# Reading the interface of a minibinder against a DUF1956 protein

The target is a DUF1956 domain-containing protein from Alphaproteobacteria, possibly just one domain of it: MAFPIQHSYNSFECLCLKERAVMTKTGTTKGHNPDDTKSRLVEAGLVLFGRGGLEGVSTRQLADAAGVNLNAIQYHFGGKEEVYLAVASHIVETTGSAIRSAAQAIAIGAEKLEPADAARQVGKILSAVVSVIFGTPDASTRGAFMLREQMQPGPAFDIIYKGYVEAVHIAISALCARARGLAADDPEAIIQAHAMFGQALAFGVARDTLARRLGRTQLGIEDLSVIAPILERSAFLALIGTHHETKASD

The starting design is a 67-residue minibinder: MTLEEAIEIFKKSAKENGVEMSDEALDRIIDIFEDDSDGENDETAAIVLLFLAELLILFFGSDDNRR

In silico complex, binder last:
């Protein structure tokens, strides 16, 4: 059975904000917790694995950063990889619910949009993503962890995928499908959504290439006035220009 | 929820979660969603903006501002 998209549509705004606030408070309890060793290892792992990946962190570095005995890793988790999986689970448990709820609300709402409006929302999302890429200096350690698993899937990929990546991809697919007159789970809509992600990501992954091609040392926020409208228009035209004829019941 | 309410929540959530976003980028994101509009699509825009807020916090929020 696929992701239960219709599960809790009307709780989106409330759940996203309230659950994040609660998780932020409870997720930062430290110092004297009875499960202190496990929590310390997960917290240290979040920082270290986010910066260096699974391969770039030794068990000694992990134990030292957590302030625990080297043997604690083996005793409590079994090894470095098990701590890595626990970090991924922690990220999903602390942030995934809000993201899944918001994504579900988008997917449900997409069915009510006119096709052109759905296409505009995709364009707006891409434009906003690029604005974040240019306006925010660096990804957090959580963000770096997530990006690394996307580019080089490892043992935590299934946890991350089920935790939020699938829901986000479904939400954008639902907008693309609505814009094109396709079913939300149509393979073409899924591939279209994936292509849309790629358009925005190029400005993060290959930013230096663009700067050089423009004769510059770097790009900045001022370049968004040209970049953002191009992405919005490109997404809109790609979606509306390929609107599927089978909805032509009118 | 209105788009104006969602914008206020977006700004507050980013700040409270330690997202170091420039004011110019923040203003551009807000302008993207304000640029339309007519009330009919404001509810969808608000939902999308809040969705973006959660993604922003995930990837760019501080790991440390929790006590």
């Amino acid at each position: 059975m696929a992701f239960p998209i219709q599960h809790s549509y009307n709780s989106f705004e409330c759940l996203c904000l309230k659950e994040r606030a609660v998780m932020t408070k409870t997720g930062t309890t430290k110092g004297h917790n009875p499960d202190d060793t496990k929590s310390r290892l997960v917290e240290a792992g979040l920082v270290l694995f986010g910066r260096g990946g699974l391969e770039g962190v030794s068990t000694r570095q992990l134990a030292d950063a957590a302030g625990v005995n080297l043997n604690a890793i083996q005793y409590h988790f079994g090894g470095k990889e098990e701590v890595y999986l626990a970090v991924a689970s922690h990220i999903v448990e602390t942030t995934g619910s809000a993201i899944r709820s918001a994504a579900q609300a988008i997917a449900i709402g997409a069915e009510k949009l006119e096709p052109a409006d759905a296409a505009r929302q995709v364009g707006k999302i891409l434009s906003a993503v690029v604005s974040v890429i240019f306006g925010t200096p660096d990804a957090s350690t959580r963000g770096a962890f997530m990006l690394r698993e996307q580019m080089q899937p490892g043992p935590a990929f299934d946890i991350i995928y089920k935790g939020y990546v699938e829901a986000v991809h479904i939400a954008i697919s639902a907008l693309c499908a609505r814009a094109r007159g396709l079913a939300a789970d149509d393979p073409e809509a899924i591939i279209q959504a994936h292509a849309m992600f790629g358009q925005a990501l190029a400005f993060g992954v290959a930013r230096d290439t663009l700067a050089r091609r423009l004769g510059r040392t770097q790009l900045g926020i001022e370049d968004l006035s040209v970049i953002a409208p191009i992405l919005e228009r490109s997404a809109f035209l790609a979606l509306i220009g390929t609107h599927h004829e089978t909805k032509a019941s009118d | 929820m209105t788009l104006e309410e969602a914008i206020e929540i977006f700004k507050k959530s980013a700040k409270e979660n330690g997202v170091e976003m420039s004011d110019e980028a923040l203003d551009r994101i807000i302008d993207i969603f304000e640029d339309d509009s007519d009330g009919e699509n404001d509810e969808t825009a608000a939902i999308v903006l809040l969705f973006l807020a959660e993604l922003l916090i995930l990837f760019f929020g501080s790991d440390d501002n929790r006590r």

The binder's third helix lies against a largely hydrophobic target surface that includes Ile99, Ala102 and Ile106, and ends beside the target's Thr136–Ser140 loop. Its second helix runs past target Lys124 and Ala128. Every structure and outcome here is a model's prediction, not an experimental result.

Mutations always refer to the binder. Each variant is built on and compared with the baseline, the best design so far.

## The second helix and the hydrophobic face of the third

Is Arg28Met/Phe60Ile bad news for binding? Yes, predicted binding suffers badly. In the baseline, Arg28 rests against target Leu224 and Ser225, while binder Phe60 nestles among target Val132, Thr136, Asp138 and Ala139. The variant gives up a charge and an aromatic ring, and cannot be placed reliably on the target.

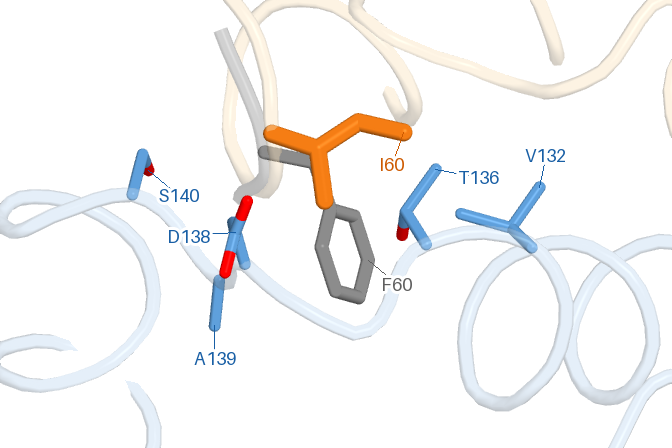
Phe60Ile near target Val132, Thr136 and Ala139, with the old side chain gray, the new one orange and target residues blue. Each close-up shows one of several predicted models, with close polar atoms joined by dashes; some don't hold up in repeat predictions, and the text doesn't count them.

Is Arg28Leu/Phe60His likely to make the binder stickier? No, it is predicted to be far less sticky. Again no dependable complex emerges. Histidine keeps a ring but is more polar than phenylalanine, which may matter, although the loss of binder Arg28 could equally be responsible.

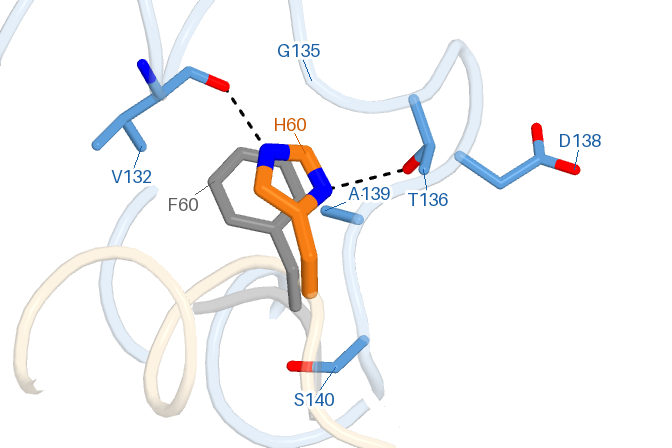
Phe60His beside target Val132, Thr136, Asp138 and Ala139.

Does Glu20Tyr/Phe51Val leave the target bound more firmly? No, less firmly, by prediction. Binder Phe51 spans target Ala102, Ala103, Ile106 and Val168, whereas valine reaches only Ala102, suggesting an underfilled pocket. Binder Glu20 leans on target Pro137, which tyrosine merely grazes, and the whole binder shifts.

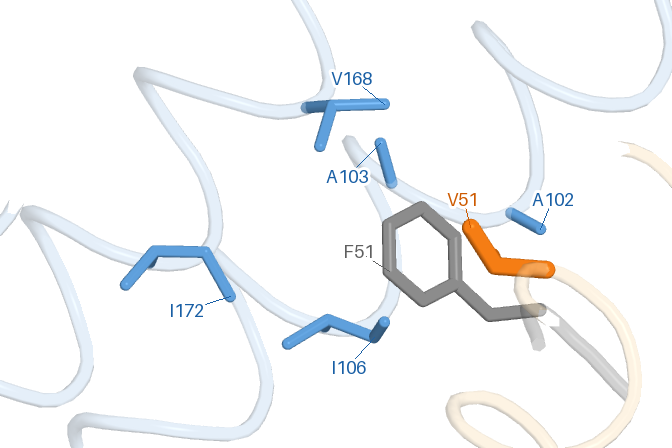
Phe51Val among target Ala102, Ala103, Ile106 and Val168.

What happens to affinity when Leu52Pro/Leu55Glu is introduced? Computed affinity falls sharply. The original leucines touch target Ala128 and Ile99, respectively, and the variant has no trustworthy placement. Proline probably disrupts the helix, while glutamate would bring a charge onto a greasy surface.

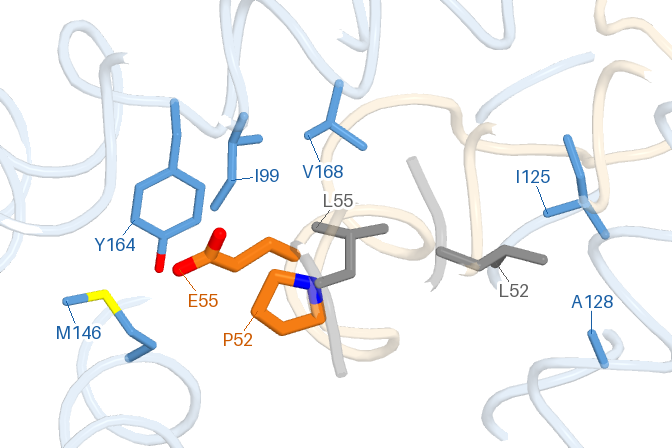
Leu52Pro/Leu55Glu laid onto the baseline pose, near target Ile99, Ala128 and Tyr164.

Does Asp35Arg/Leu56Ile reduce how well the binder holds on? No, the predicted hold becomes firmer, and this variant becomes the baseline. Binder Asp35 has no regular partner, but arginine forms a salt bridge with target Glu232, while the bridge from binder Asp36 to target Lys124 disappears. Isoleucine keeps leucine's contact with target Val132. The new charge pair is a plausible cause, though neither mutation is tested alone.

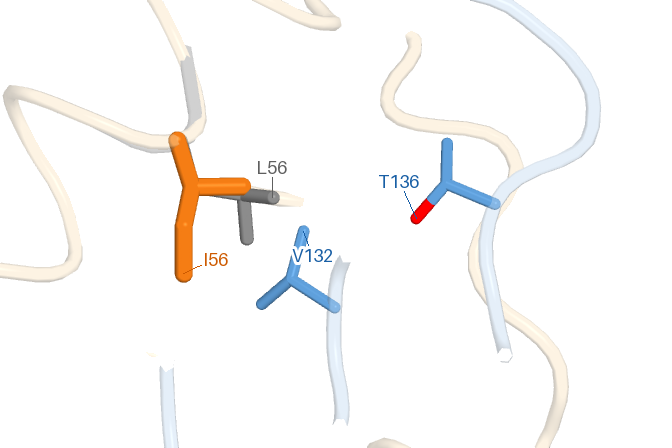
Leu56Ile beside target Val132 and Thr136.

## The target loop and the edges of the site

Does Phe60Asn/Arg67Asp spell trouble for binding? Yes, modelled binding suffers. Asparagine hydrogen-bonds to target Thr136 but loses the ring's broader packing, and nearby hydrogen bonds to target Ser140, Thr141 and Arg142 vanish. Binder position 67 hardly engages the target either way, so the ring may be what steadies this region.

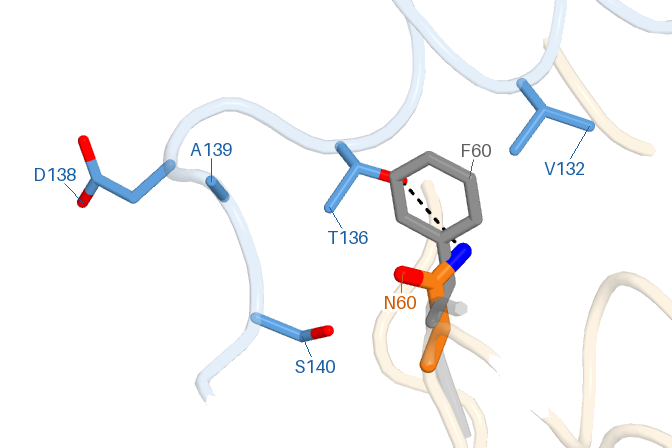
Phe60Asn with target Val132, Thr136 and Ser140.

Should we expect a stickier binder from Phe33His/Asp63Ala? No, the prediction is a much less sticky one. Binder Phe33 lies against target Lys124, and binder Asp63 hydrogen-bonds to target Thr141. Alanine's side chain cannot make that bond, but without a reliable complex the cause stays uncertain.

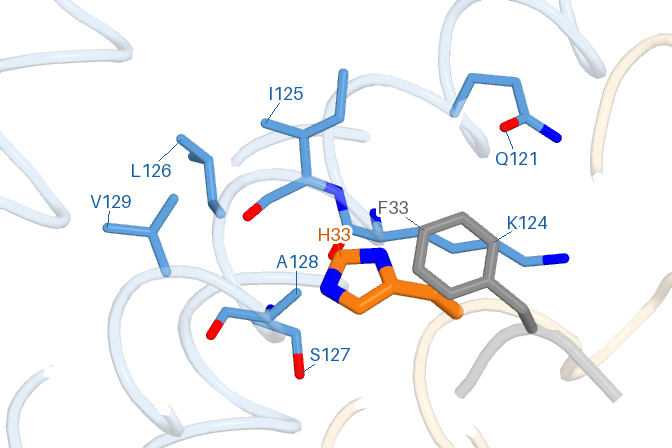
Phe33His laid onto the baseline pose, near target Gln121, Lys124 and Ala128.

Is the target held more firmly with Glu54His/Arg67Ser? No, about as firmly in the model, so the baseline stays. Histidine keeps glutamate's contacts with target Ala98 and Ile99 and adds a hydrogen bond to target Glu19, while serine finds no lasting partner. An extra hydrogen bond need not bring a net gain.

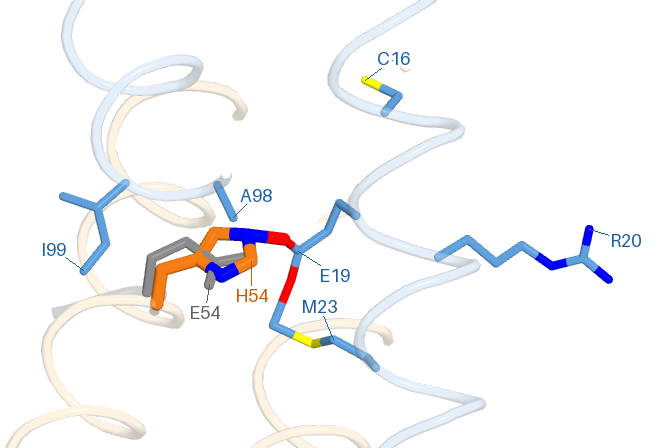
Glu54His near target Glu19, Ala98 and Ile99.

How does affinity respond to Leu58Met/Gly61Lys? Predicted affinity falls. Methionine retains much of leucine's packing, including target Thr95, Ile99 and Tyr164, and lysine settles against target Arg142. However, backbone hydrogen bonds from binder position 58 to target Ser140 and Arg142 are lost, as is the one from binder Ile57 to Arg142. The end of the helix may sit less precisely.

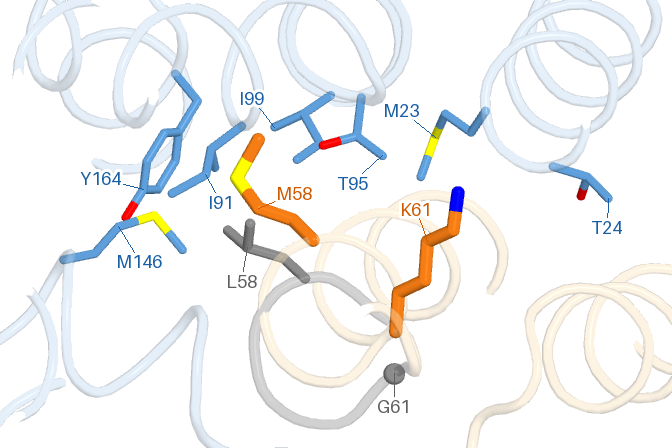
Leu58Met/Gly61Lys with target Ile91, Thr95, Ile99, Met146 and Tyr164.

## The middle of the interface

Does Ile32Thr/Val48Thr weaken the binder's hold? No, the computed hold is essentially unaffected, and the baseline is kept. Binder Thr32 still touches target Lys124 but lets go of Ser127 and Ala128. Binder Thr48 keeps target Ile125 and trades Ile106 for a hydrogen bond to Gln121, which perhaps offsets the lost packing.

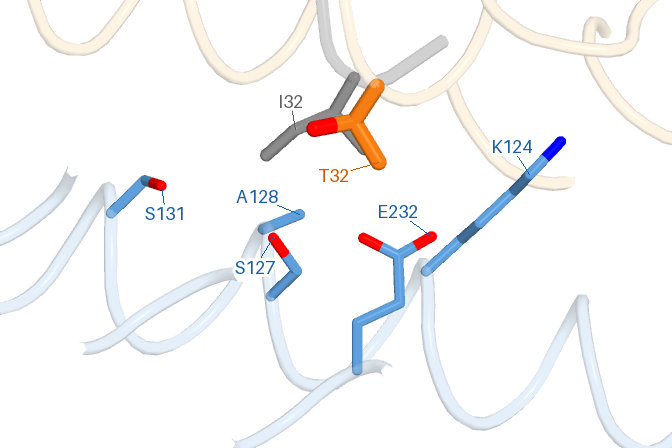
Ile32Thr beside target Lys124, Ser127 and Ala128.

Is Ile32Thr/Phe51Leu bad news for binding? No, good news: predicted binding rises, and both mutations join the baseline. Threonine again touches only target Lys124. Leucine keeps target Ala102 and Ile106 and exchanges Ala103 and Val168 for Ile99. Binder Ile47 also gains target Ala102, and binder Leu55 gains target Tyr164. Leucine may let the helix settle while offering reach that valine lacks, though its contribution is not isolated.

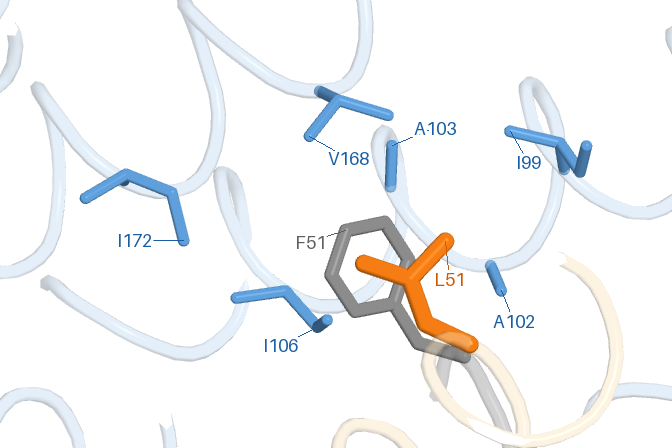
Phe51Leu among target Ile99, Ala102, Ile106 and Val168.

Is Val48Thr/Leu52Met likely to add stickiness? No, the variant is expected to be less sticky. Threonine keeps target Ile125 and loses Ile106, this time without bonding to Gln121. Methionine reaches target Ala128 and Val129, where leucine only brushes Ala128. An uncompensated polar group at binder position 48 may be the cost, but methionine could also contribute.

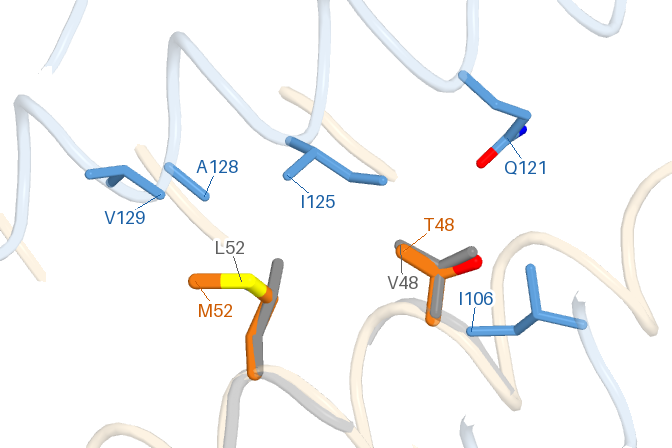
Val48Thr/Leu52Met near target Ile106, Ile125, Ala128 and Val129.

Does Leu50Met/Leu55Val grip the target more firmly than the baseline? No, the predicted grip is much the same, and neither mutation is kept. Binder position 50 is peripheral with either residue. Valine retains target Ile99 but loses Tyr164 and Val168, suggesting some tolerance for a smaller hydrophobic side chain.

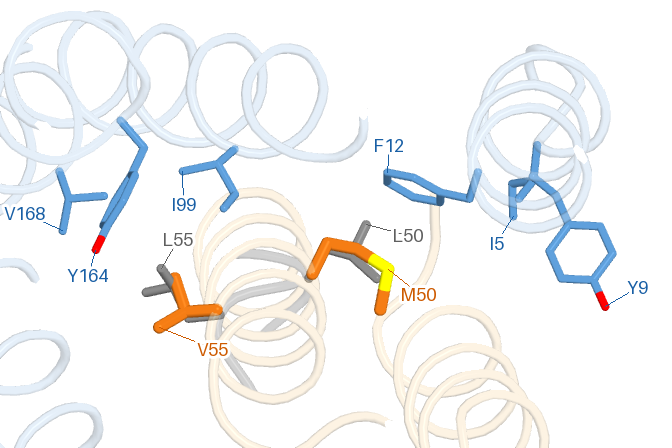
Leu50Met/Leu55Val with target Ile5, Ile99, Tyr164 and Val168.

## The binder's loops and third helix

What becomes of affinity with Ser22Leu/Asp63His? Modelled affinity falls. Leucine preserves serine's backbone hydrogen bond with target Gly135 and adds contact with target Ile221. Histidine, however, loses aspartate's hydrogen bonds to target Thr141 and Arg142, and binder Ser62 also releases Arg142. Losing this polar network seems the likelier cause.

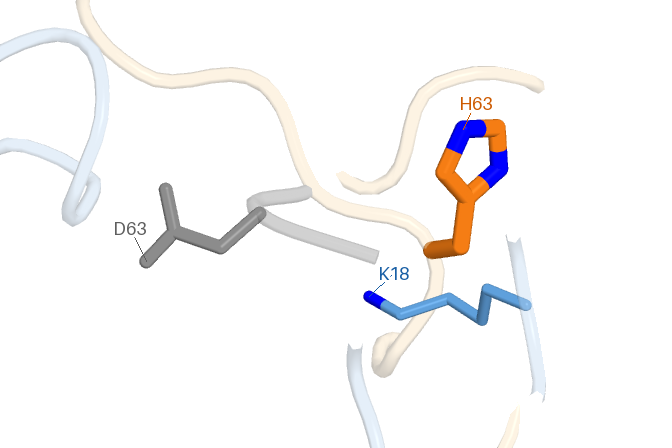
Asp63His, with the baseline binder laid onto the new pose and target Lys18 drawn.

Does Leu51Ile/Leu55Phe loosen the hold? Yes, the predicted hold is greatly reduced. Isoleucine swaps target Ile99 for Ala103, phenylalanine keeps leucine's partners, and binder Asp63 loses its bond to the backbone of target Arg142. These modest changes do not explain so large a drop, although branching beside a bulky ring might strain the fit.

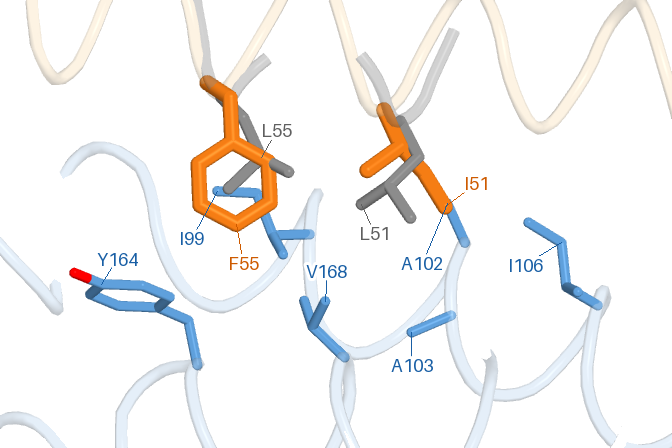
Leu51Ile/Leu55Phe among target Ile99, Ala103, Ile106 and Tyr164.

Is Ile47Ala/Phe59Pro bad for binding? Yes, predicted binding suffers severely. Alanine keeps only target Ala105, giving up Ile5, Ala102 and Ile106. Proline still makes backbone bonds to target Ser140 but loses the ring's packing against Gly143, Met146, Leu147 and Tyr164. The binder shifts, and its Ile57 and Leu58 lose their bonds to target Arg142. Stripping hydrophobic contact from two parts of one helix probably unseats it.

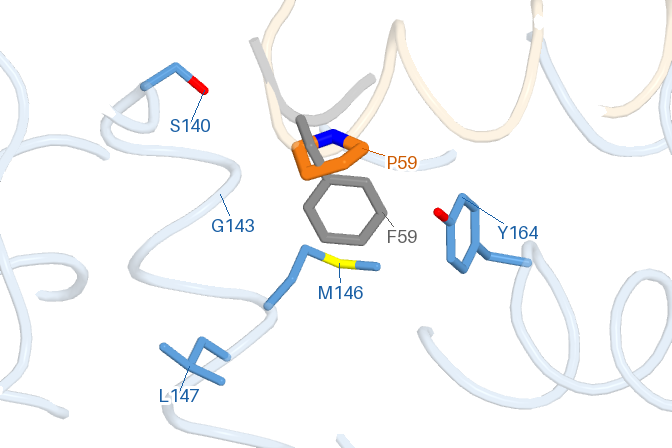
Phe59Pro beside target Ser140, Gly143, Met146, Leu147 and Tyr164.

## The whole interface

The best design carries Ile32Thr/Asp35Arg/Phe51Leu/Leu56Ile. It is predicted to bind far better than the start, with a confidently modelled interface.

Its sequence is: MTLEEAIEIFKKSAKENGVEMSDEALDRIIDTFERDSDGENDETAAIVLLLLAELIILFFGSDDNRR

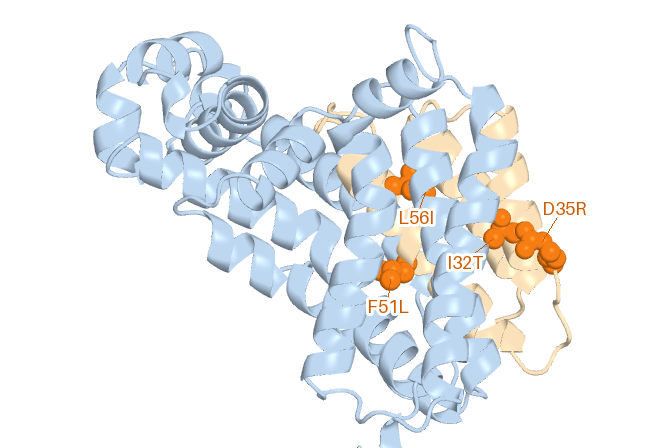
The final complex, with the target pale blue, the binder pale orange and side chains that differ from the start as orange spheres.

The predictions favor a hydrophobic third helix, with binder Ile47, Val48, Leu51, Leu55 and Leu58 covering the surface around target Ile99, Ile106 and Tyr164. Leucine appears to suit binder position 51, while 55 seems to accept leucine or valine. Beside the target loop, they favor aromatic binder residues at 59 and 60, aspartate at 63, and intact hydrogen bonds to target Ser140 through Arg142. Along and just beyond the second helix, the favored binder keeps Arg28 and Phe33, accepts threonine at 32, and offers Arg35 to target Glu232.

Because the mutations come in pairs, these preferences are inferences. With that caution, the predictions argue against proline in the third helix, a charge or bulky ring at 55, valine or isoleucine at 51, and replacing Phe59, Phe60 or Asp63 in the binder.